The starting design was a 94-residue helical minibinder set against a DUF504 domain-containing protein from a Euryarchaeota archaeon. All structures and binding effects were computed, not measured.

Target sequence: MGPRNRSARYGFCAAKEKLPKDIGVGMVRTAREVLNGLRWRDPNQLEQAVVSYRDRTRPEGFRTIHGSEIVDLERRYFTTRTGRLPYYKIERIEVAGEVLFER

Starting binder sequence: MIREILYKHYRKVIRSLEKLAKKYGNKLTPDIIEDFVFKMLFWYVENGFITEEEFDDMMLEFEKEINKLKNKNYITLVKAVRRFFKRLLNYLLQ

Folding the sequences together gives this model.
Amino acid sequence: MGPRNRSARYGFCAAKEKLPKDIGVGMVRTAREVLNGLRWRDPNQLEQAVVSYRDRTRPEGFRTIHGSEIVDLERRYFTTRTGRLPYYKIERIEVAGEVLFER
Amino acid sequence: MIREILYKHYRKVIRSLEKLAKKYGNKLTPDIIEDFVFKMLFWYVENGFITEEEFDDMMLEFEKEINKLKNKNYITLVKAVRRFFKRLLNYLLQ
Repeated sequence: MGPRNRSARYGFCAAKEKLPKDIGVGMVRTAREVLNGLRWRDPNQLEQAVVSYRDRTRPEGFRTIHGSEIVDLERRYFTTRTGRLPYYKIERIEVAGEVLFER
Repeated sequence: MIREILYKHYRKVIRSLEKLAKKYGNKLTPDIIEDFVFKMLFWYVENGFITEEEFDDMMLEFEKEINKLKNKNYITLVKAVRRFFKRLLNYLLQ
């Protein structure tokens, strides 16, 4: 069973267009791959990411993590100022209103 | 040889689970269990038995199961973990 992705049609493009390279290339991407793709682009797009993250302490079951809160992307975890968070709990990643990852 | 490696690790997981359950007892929470499963399941990624995508899918499935059990006693949580790794063992031994 493959995840549903709202794939963009763009390749990479630096200053003129915000082209999420990994979305235009692949059919299926993990949340980790999407975040790393955003971070390693020029310009870096990670800070623009809006991450919906599963959180059982919330009534709605999710919380928002902004890309500006992310200080590192490790193999098993991404790191915010408050701790290390596993990638598998990411439900959706958006940049500028475009969905780049969704379970 | 692969079968032996998988059984050995499975037994280690079960023994570690029993120690975790004894340590926490009624203080065992879904978060503690989920962290345990995360750590024990990643061994299979490291050793090439499952992919990172499979790891993420399995963790999500487990999280959904454990969320249905968040108001149950710790024995139920422990049983869910035991069942999870037994299913994984059977899947890999096919």

The binder presented its second and third helices to an arginine-rich surface. On helix 2, Phe38 lay against target Arg76, Tyr77, Pro86 and Tyr88, and Phe42 against target Arg75 and Arg76. On helix 3, Asp56, Met59 and Glu63 gathered around target Tyr88. Binder Asp31, Glu34, Glu46, Glu52 and Glu63 formed salt bridges with the target's basic side chains. Each mutant was made by editing the best binder so far, called the reference.

## Mutant 1: positions 31 and 60

For the variant changing aspartate 31 to leucine and leucine 60 to valine, predicted binding strength grew greatly. Position 31 gave up its salt bridge to target Arg56 and found no stable partner, while the smaller Val60 still rested against target Arg103. The pose shifted, bringing binder Glu53 onto target Val28 and parting binder Glu34 from target Tyr88 and Lys89. These contacts do not readily explain the gain, and neither edit was isolated. Both were carried forward.

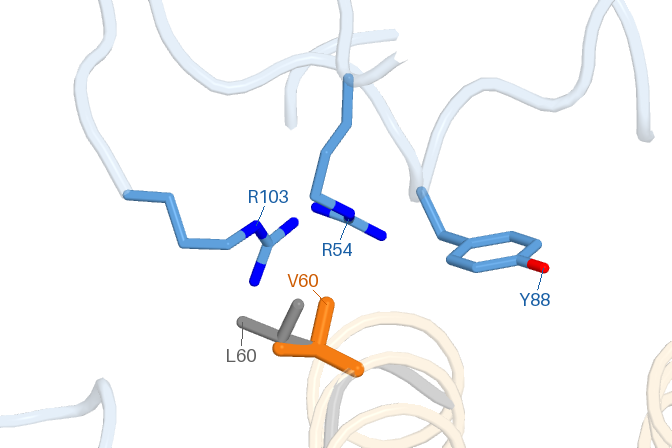
Leucine 60 to valine, with the old binder laid onto the new pose, showing the old side chain in gray, the new in orange, and target Arg54, Tyr88 and Arg103 in blue. Only one of the repeated predictions is pictured each time, with dashes for its possible hydrogen bonds; some don't hold up in repeat predictions, and the text doesn't count them.

## Mutant 2: positions 58 and 63

When methionine 58 to leucine and glutamate 63 to valine were applied, predicted binding went down sharply. In the reference, Met58 touched target Phe12, and Glu63 paired with target Arg54 and hydrogen-bonded to target Tyr88. Valine can make neither polar interaction, a plausible cause, but the mutant could not be placed reliably and either edit may have contributed.

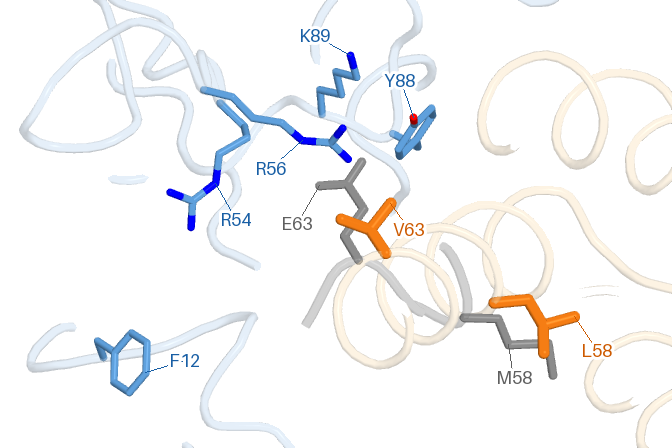
Glutamate 63 to valine and methionine 58 to leucine, with target Phe12, Arg54 and Tyr88.

## Mutant 3: positions 42 and 54

Phenylalanine 42 to glutamate with glutamate 54 to lysine made the binder inferior to the reference in predicted binding. Glu42 kept the ring's contact with target Arg76 but not Arg75, and position 54 had no regular partner either way. As the pose moved, salt bridges to target Arg32 and Arg103 disappeared and one to Arg76 formed. A broad ring may suit these arginines better than another charge, though the edits were not separated.

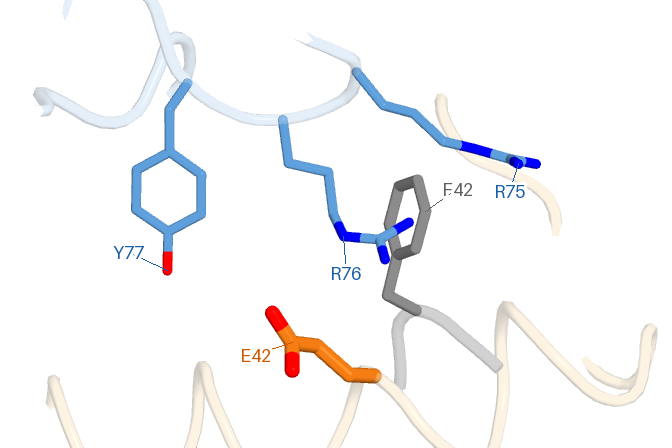
Phenylalanine 42 to glutamate, with target Arg75, Arg76 and Tyr77.

## Mutant 4: position 57

With aspartate 57 changed to tyrosine, the complex was predicted to be much looser than with the reference. This helix 3 residue traded a salt bridge with target Arg103 for contact with target Phe12, and binder Tyr91 reached target Arg9. The added packing apparently could not replace the charge pair.

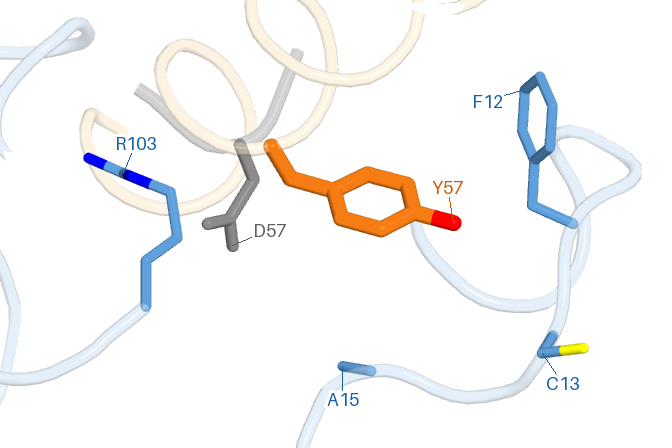
Aspartate 57 to tyrosine, with target Phe12, Cys13, Ala15 and Arg103.

## Mutant 5: position 90

Asparagine 90 to aspartate was a predicted improvement. Neither side chain at this helix 4 position held a target contact, but the pose shifted. Binder Glu34 regained target Lys89, and binder Glu52 and Asn67 met target Thr30 and Arg56, respectively. A salt bridge to target Arg75 and helix 4 contacts with target Phe12 were lost. Extra negative charge may have helped indirectly against so basic a surface. This mutant became the reference.

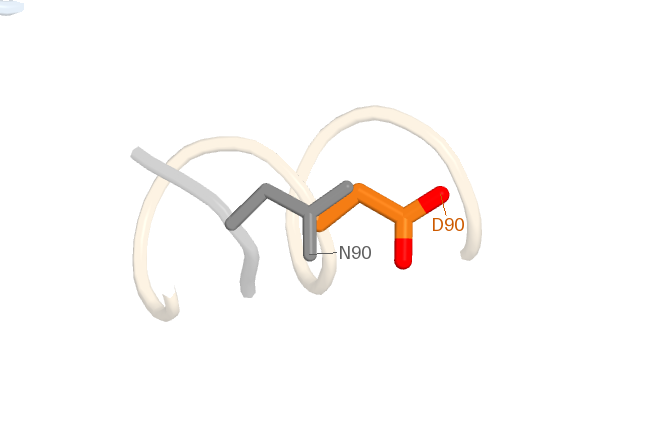
Asparagine 90 to aspartate, with no target residue near enough to draw.

## Mutant 6: positions 59 and 61

The predicted outcome for methionine 59 to isoleucine with glutamate 61 to methionine was a large loss against the reference. Met59 had leaned on target Tyr88, whereas Glu61 had no lasting contact. No dependable pose emerged. Branched isoleucine may fit the ring less well than flexible methionine, but the lost charge could also matter.

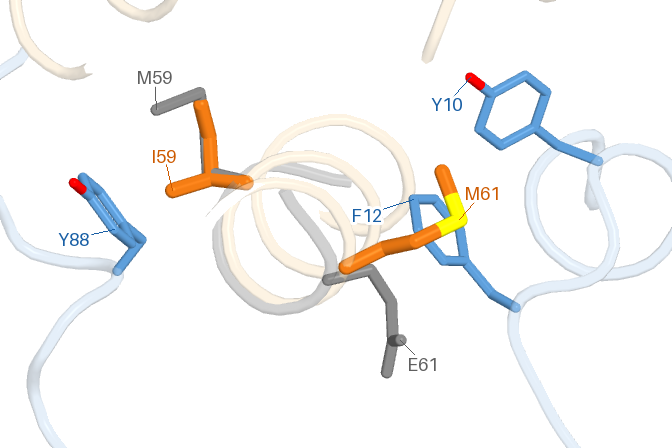
Methionine 59 to isoleucine and glutamate 61 to methionine, laid onto the earlier pose, with target Tyr10, Phe12 and Tyr88.

## Mutant 7: position 34

For the glutamate 34 to aspartate variant, computed binding strength shrank greatly. Glu34 had formed a salt bridge with target Lys89, and the mutant's placement was uncertain. Aspartate keeps the charge but is one carbon shorter, which suggests that reach mattered here.

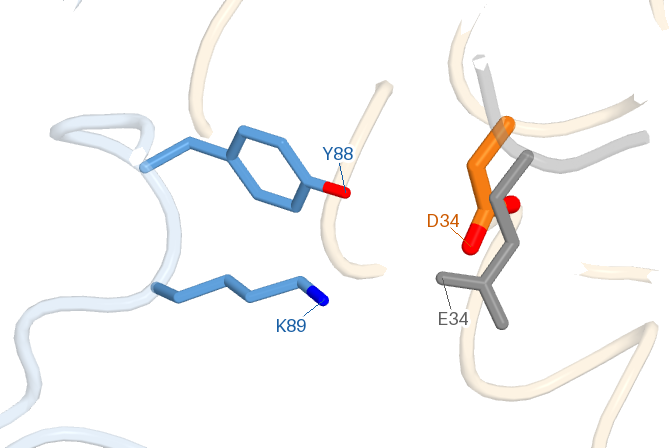
Glutamate 34 to aspartate, with target Tyr88 and Lys89.

## Mutant 8: positions 57 and 61

When aspartate 57 to tyrosine and glutamate 61 to phenylalanine were applied, modelled binding fell steeply. Tyr57 met target Gly11 in place of the bridge to target Arg103, and Phe61 only grazed target Tyr10. Binder Asp56 picked up that arginine in the shifted pose, evidently without compensating for the exchange of two acids for rings.

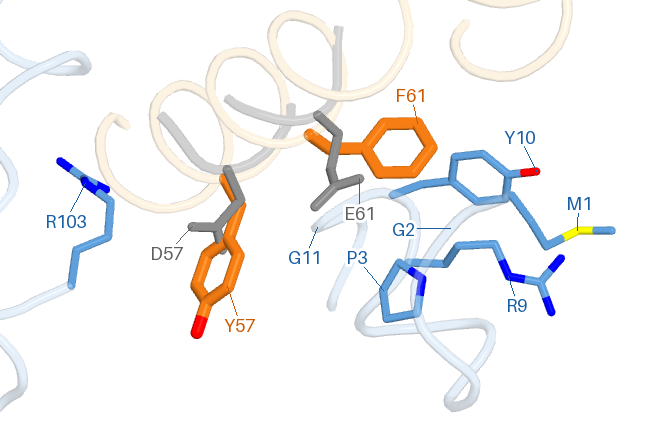
Aspartate 57 to tyrosine and glutamate 61 to phenylalanine, with target Tyr10, Gly11 and Arg103.

## Mutant 9: position 38

Phenylalanine 38 to valine left the binder far inferior to the reference in expected binding. Valine still touched target Arg76 but no longer reached Tyr77, Pro86 or Tyr88. The pose moved, and binder Glu46 and Glu63 lost bridges to target Arg76 and Arg56, respectively. The small side chain probably left this site underfilled.

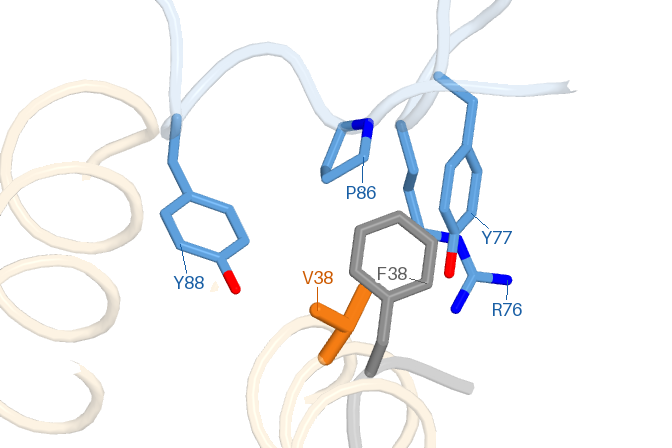
Phenylalanine 38 to valine, with target Arg76, Tyr77, Pro86 and Tyr88.

## Mutant 10: positions 59 and 91

The complex bearing methionine 59 to glutamine and tyrosine 91 to alanine was predicted to be far looser than with the reference. Met59 had contacted target Tyr88, while Tyr91 had no consistent partner. Polar glutamine may cover the target's ring poorly, or alanine may weaken the packing of helix 4. Without a trustworthy pose, the cause stayed open.

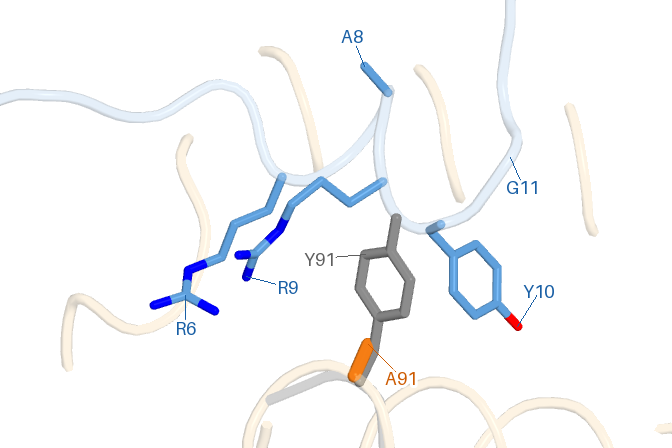
Tyrosine 91 to alanine, laid onto the earlier pose, with target Arg6, Arg9 and Tyr10.

## Mutant 11: positions 42 and 54

Phenylalanine 42 to asparagine with glutamate 54 to leucine was a severe predicted impairment. Phe42 had lain along target Arg75 and Arg76, while Glu54 merely brushed target Ser7. The mutant found no convincing placement. Loss of the ring seems the likelier cause, as in mutant 3, although position 54 changed both times.

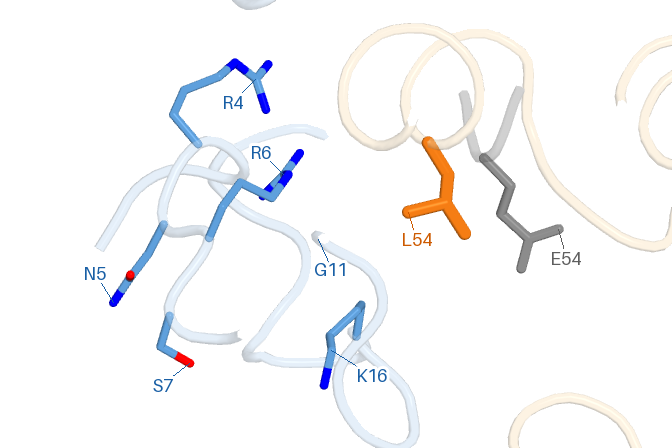
Glutamate 54 to leucine, with target Arg4, Asn5, Arg6 and Ser7.

## Mutant 12: position 61

The computed outcome for glutamate 61 to arginine was a loss relative to the reference. Neither residue engaged the target steadily, but the pose shifted. Binder Glu34 lost target Lys89, binder Asn67 left target Arg56, and binder Glu52 swapped target Thr30 for Arg75. Repulsion from the basic target is a reasonable inference.

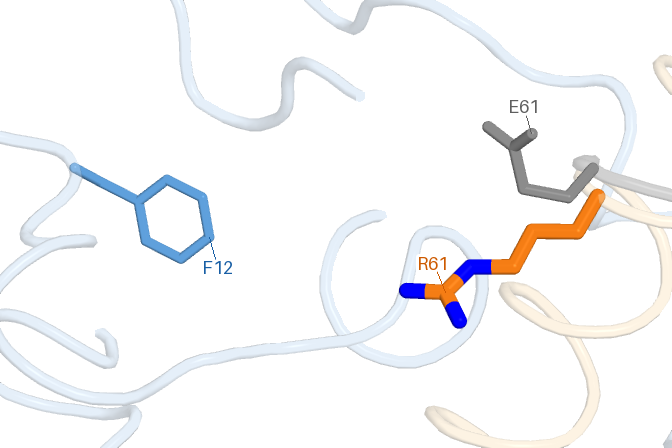
Glutamate 61 to arginine, with target Phe12.

## Mutant 13: position 54

For the glutamate 54 to glutamine variant, predicted binding strength stayed about the same. A faint contact with target Ser7 vanished, and binder Glu52 again exchanged target Thr30 for Arg75. The charge at position 54 seemed dispensable, and the reference was kept.

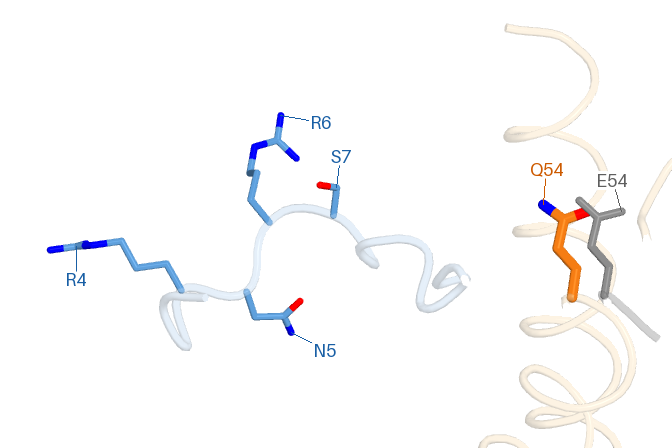
Glutamate 54 to glutamine, with target Arg4, Asn5, Arg6 and Ser7.

## Mutant 14: position 38

When phenylalanine 38 to tyrosine was applied, predicted binding went down. The ring kept its target neighbors and added a hydrogen bond to the backbone of target Arg76. In the shifted pose, contacts with target Tyr88 and Phe12 were gained, while binder Glu63 stopped packing against target Arg54. The contacts do not explain the decline, though burying a hydroxyl may have cost more than the bond returned.

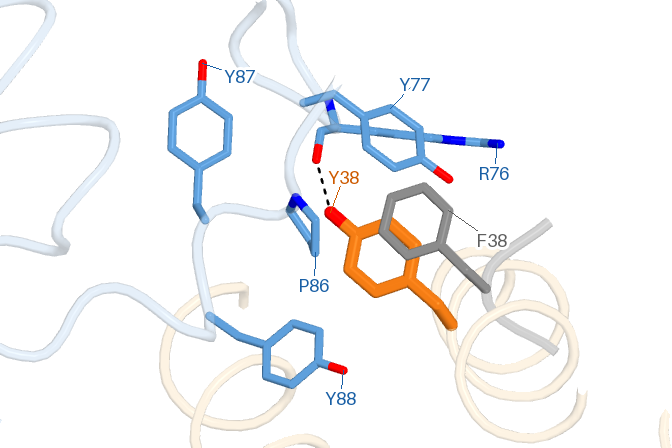
Phenylalanine 38 to tyrosine, with target Arg76, Tyr77, Pro86 and Tyr88.

## Mutant 15: positions 31 and 53

Leucine 31 to aspartate with glutamate 53 to leucine made the binder superior to the reference in predicted binding. Asp31 restored the original bridge to target Arg56. Leu53 settled against target Val28 and Thr30, which glutamate had only skimmed and whose methyl groups plausibly prefer a nonpolar partner. The pose adjusted, with binder Glu34 and Asn67 bonding to target Arg56 and binder Glu63 switching from that arginine to target Lys89. Neither edit can take sole credit, and both were carried forward.

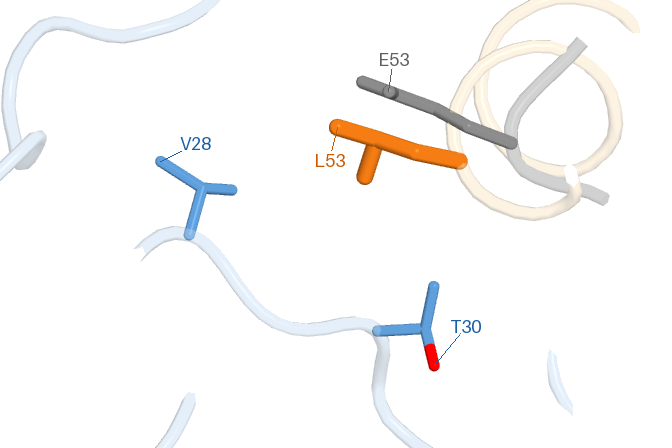
Glutamate 53 to leucine, with target Val28 and Thr30.

## Mutant 16: positions 34 and 71

The complex bearing glutamate 34 to aspartate and asparagine 71 to aspartate was modelled as looser than with the reference. Asp34 held target Arg56 but lost target Lys89 and Tyr88, and binder Glu63 also let go of the lysine. Loop position 71 had no stable target contact before or after. As in mutant 7, shorter reach was the likely problem.

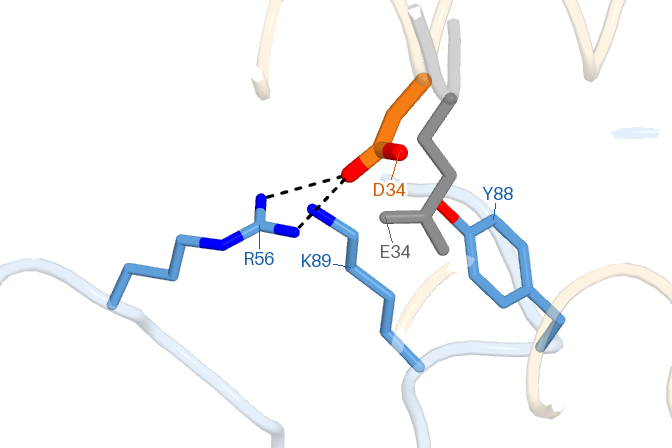
Glutamate 34 to aspartate, with target Arg56, Tyr88 and Lys89.

## The best design and what the target favors

Mutant 15 was the best overall, with a confidently modelled interface and far better predicted binding than the start. Its net edits were glutamate 53 to leucine, leucine 60 to valine and asparagine 90 to aspartate.

Final binder sequence: MIREILYKHYRKVIRSLEKLAKKYGNKLTPDIIEDFVFKMLFWYVENGFITELEFDDMMVEFEKEINKLKNKNYITLVKAVRRFFKRLLDYLLQ

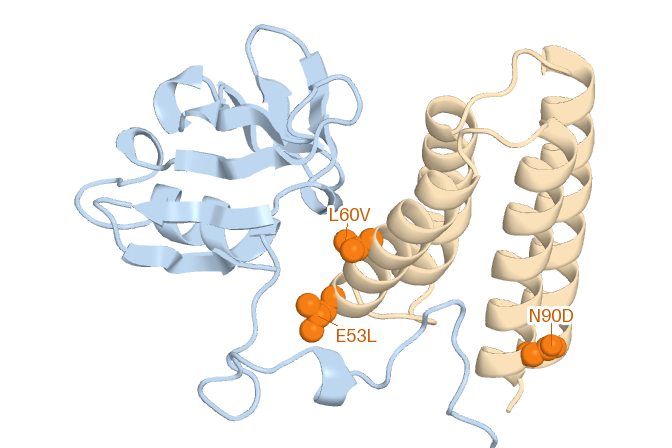
The final complex, with the target in pale blue, the binder in pale orange and side chains that differ from the start as orange spheres.

The predictions favor nonpolar anchors surrounded by well-placed acids. Single edits most clearly support binder Phe38 against target Arg76, Tyr77, Pro86 and Tyr88, binder Glu34 reaching target Lys89, and binder Asp57 facing target Arg103. Paired edits give less direct support for a ring at binder position 42, methionines at 58 and 59, glutamate at 63, leucine at 53 and valine at 60. Position 31 remains unresolved, since improved mutants carried either leucine or aspartate.

Outside the direct contacts, the predictions favor acids at binder positions 61 and 90 and tolerate glutamine at 54. They argue against shrinking binder Phe38 or giving it a hydroxyl, shortening Glu34, trading Asp57 for tyrosine, or putting a positive charge at position 61.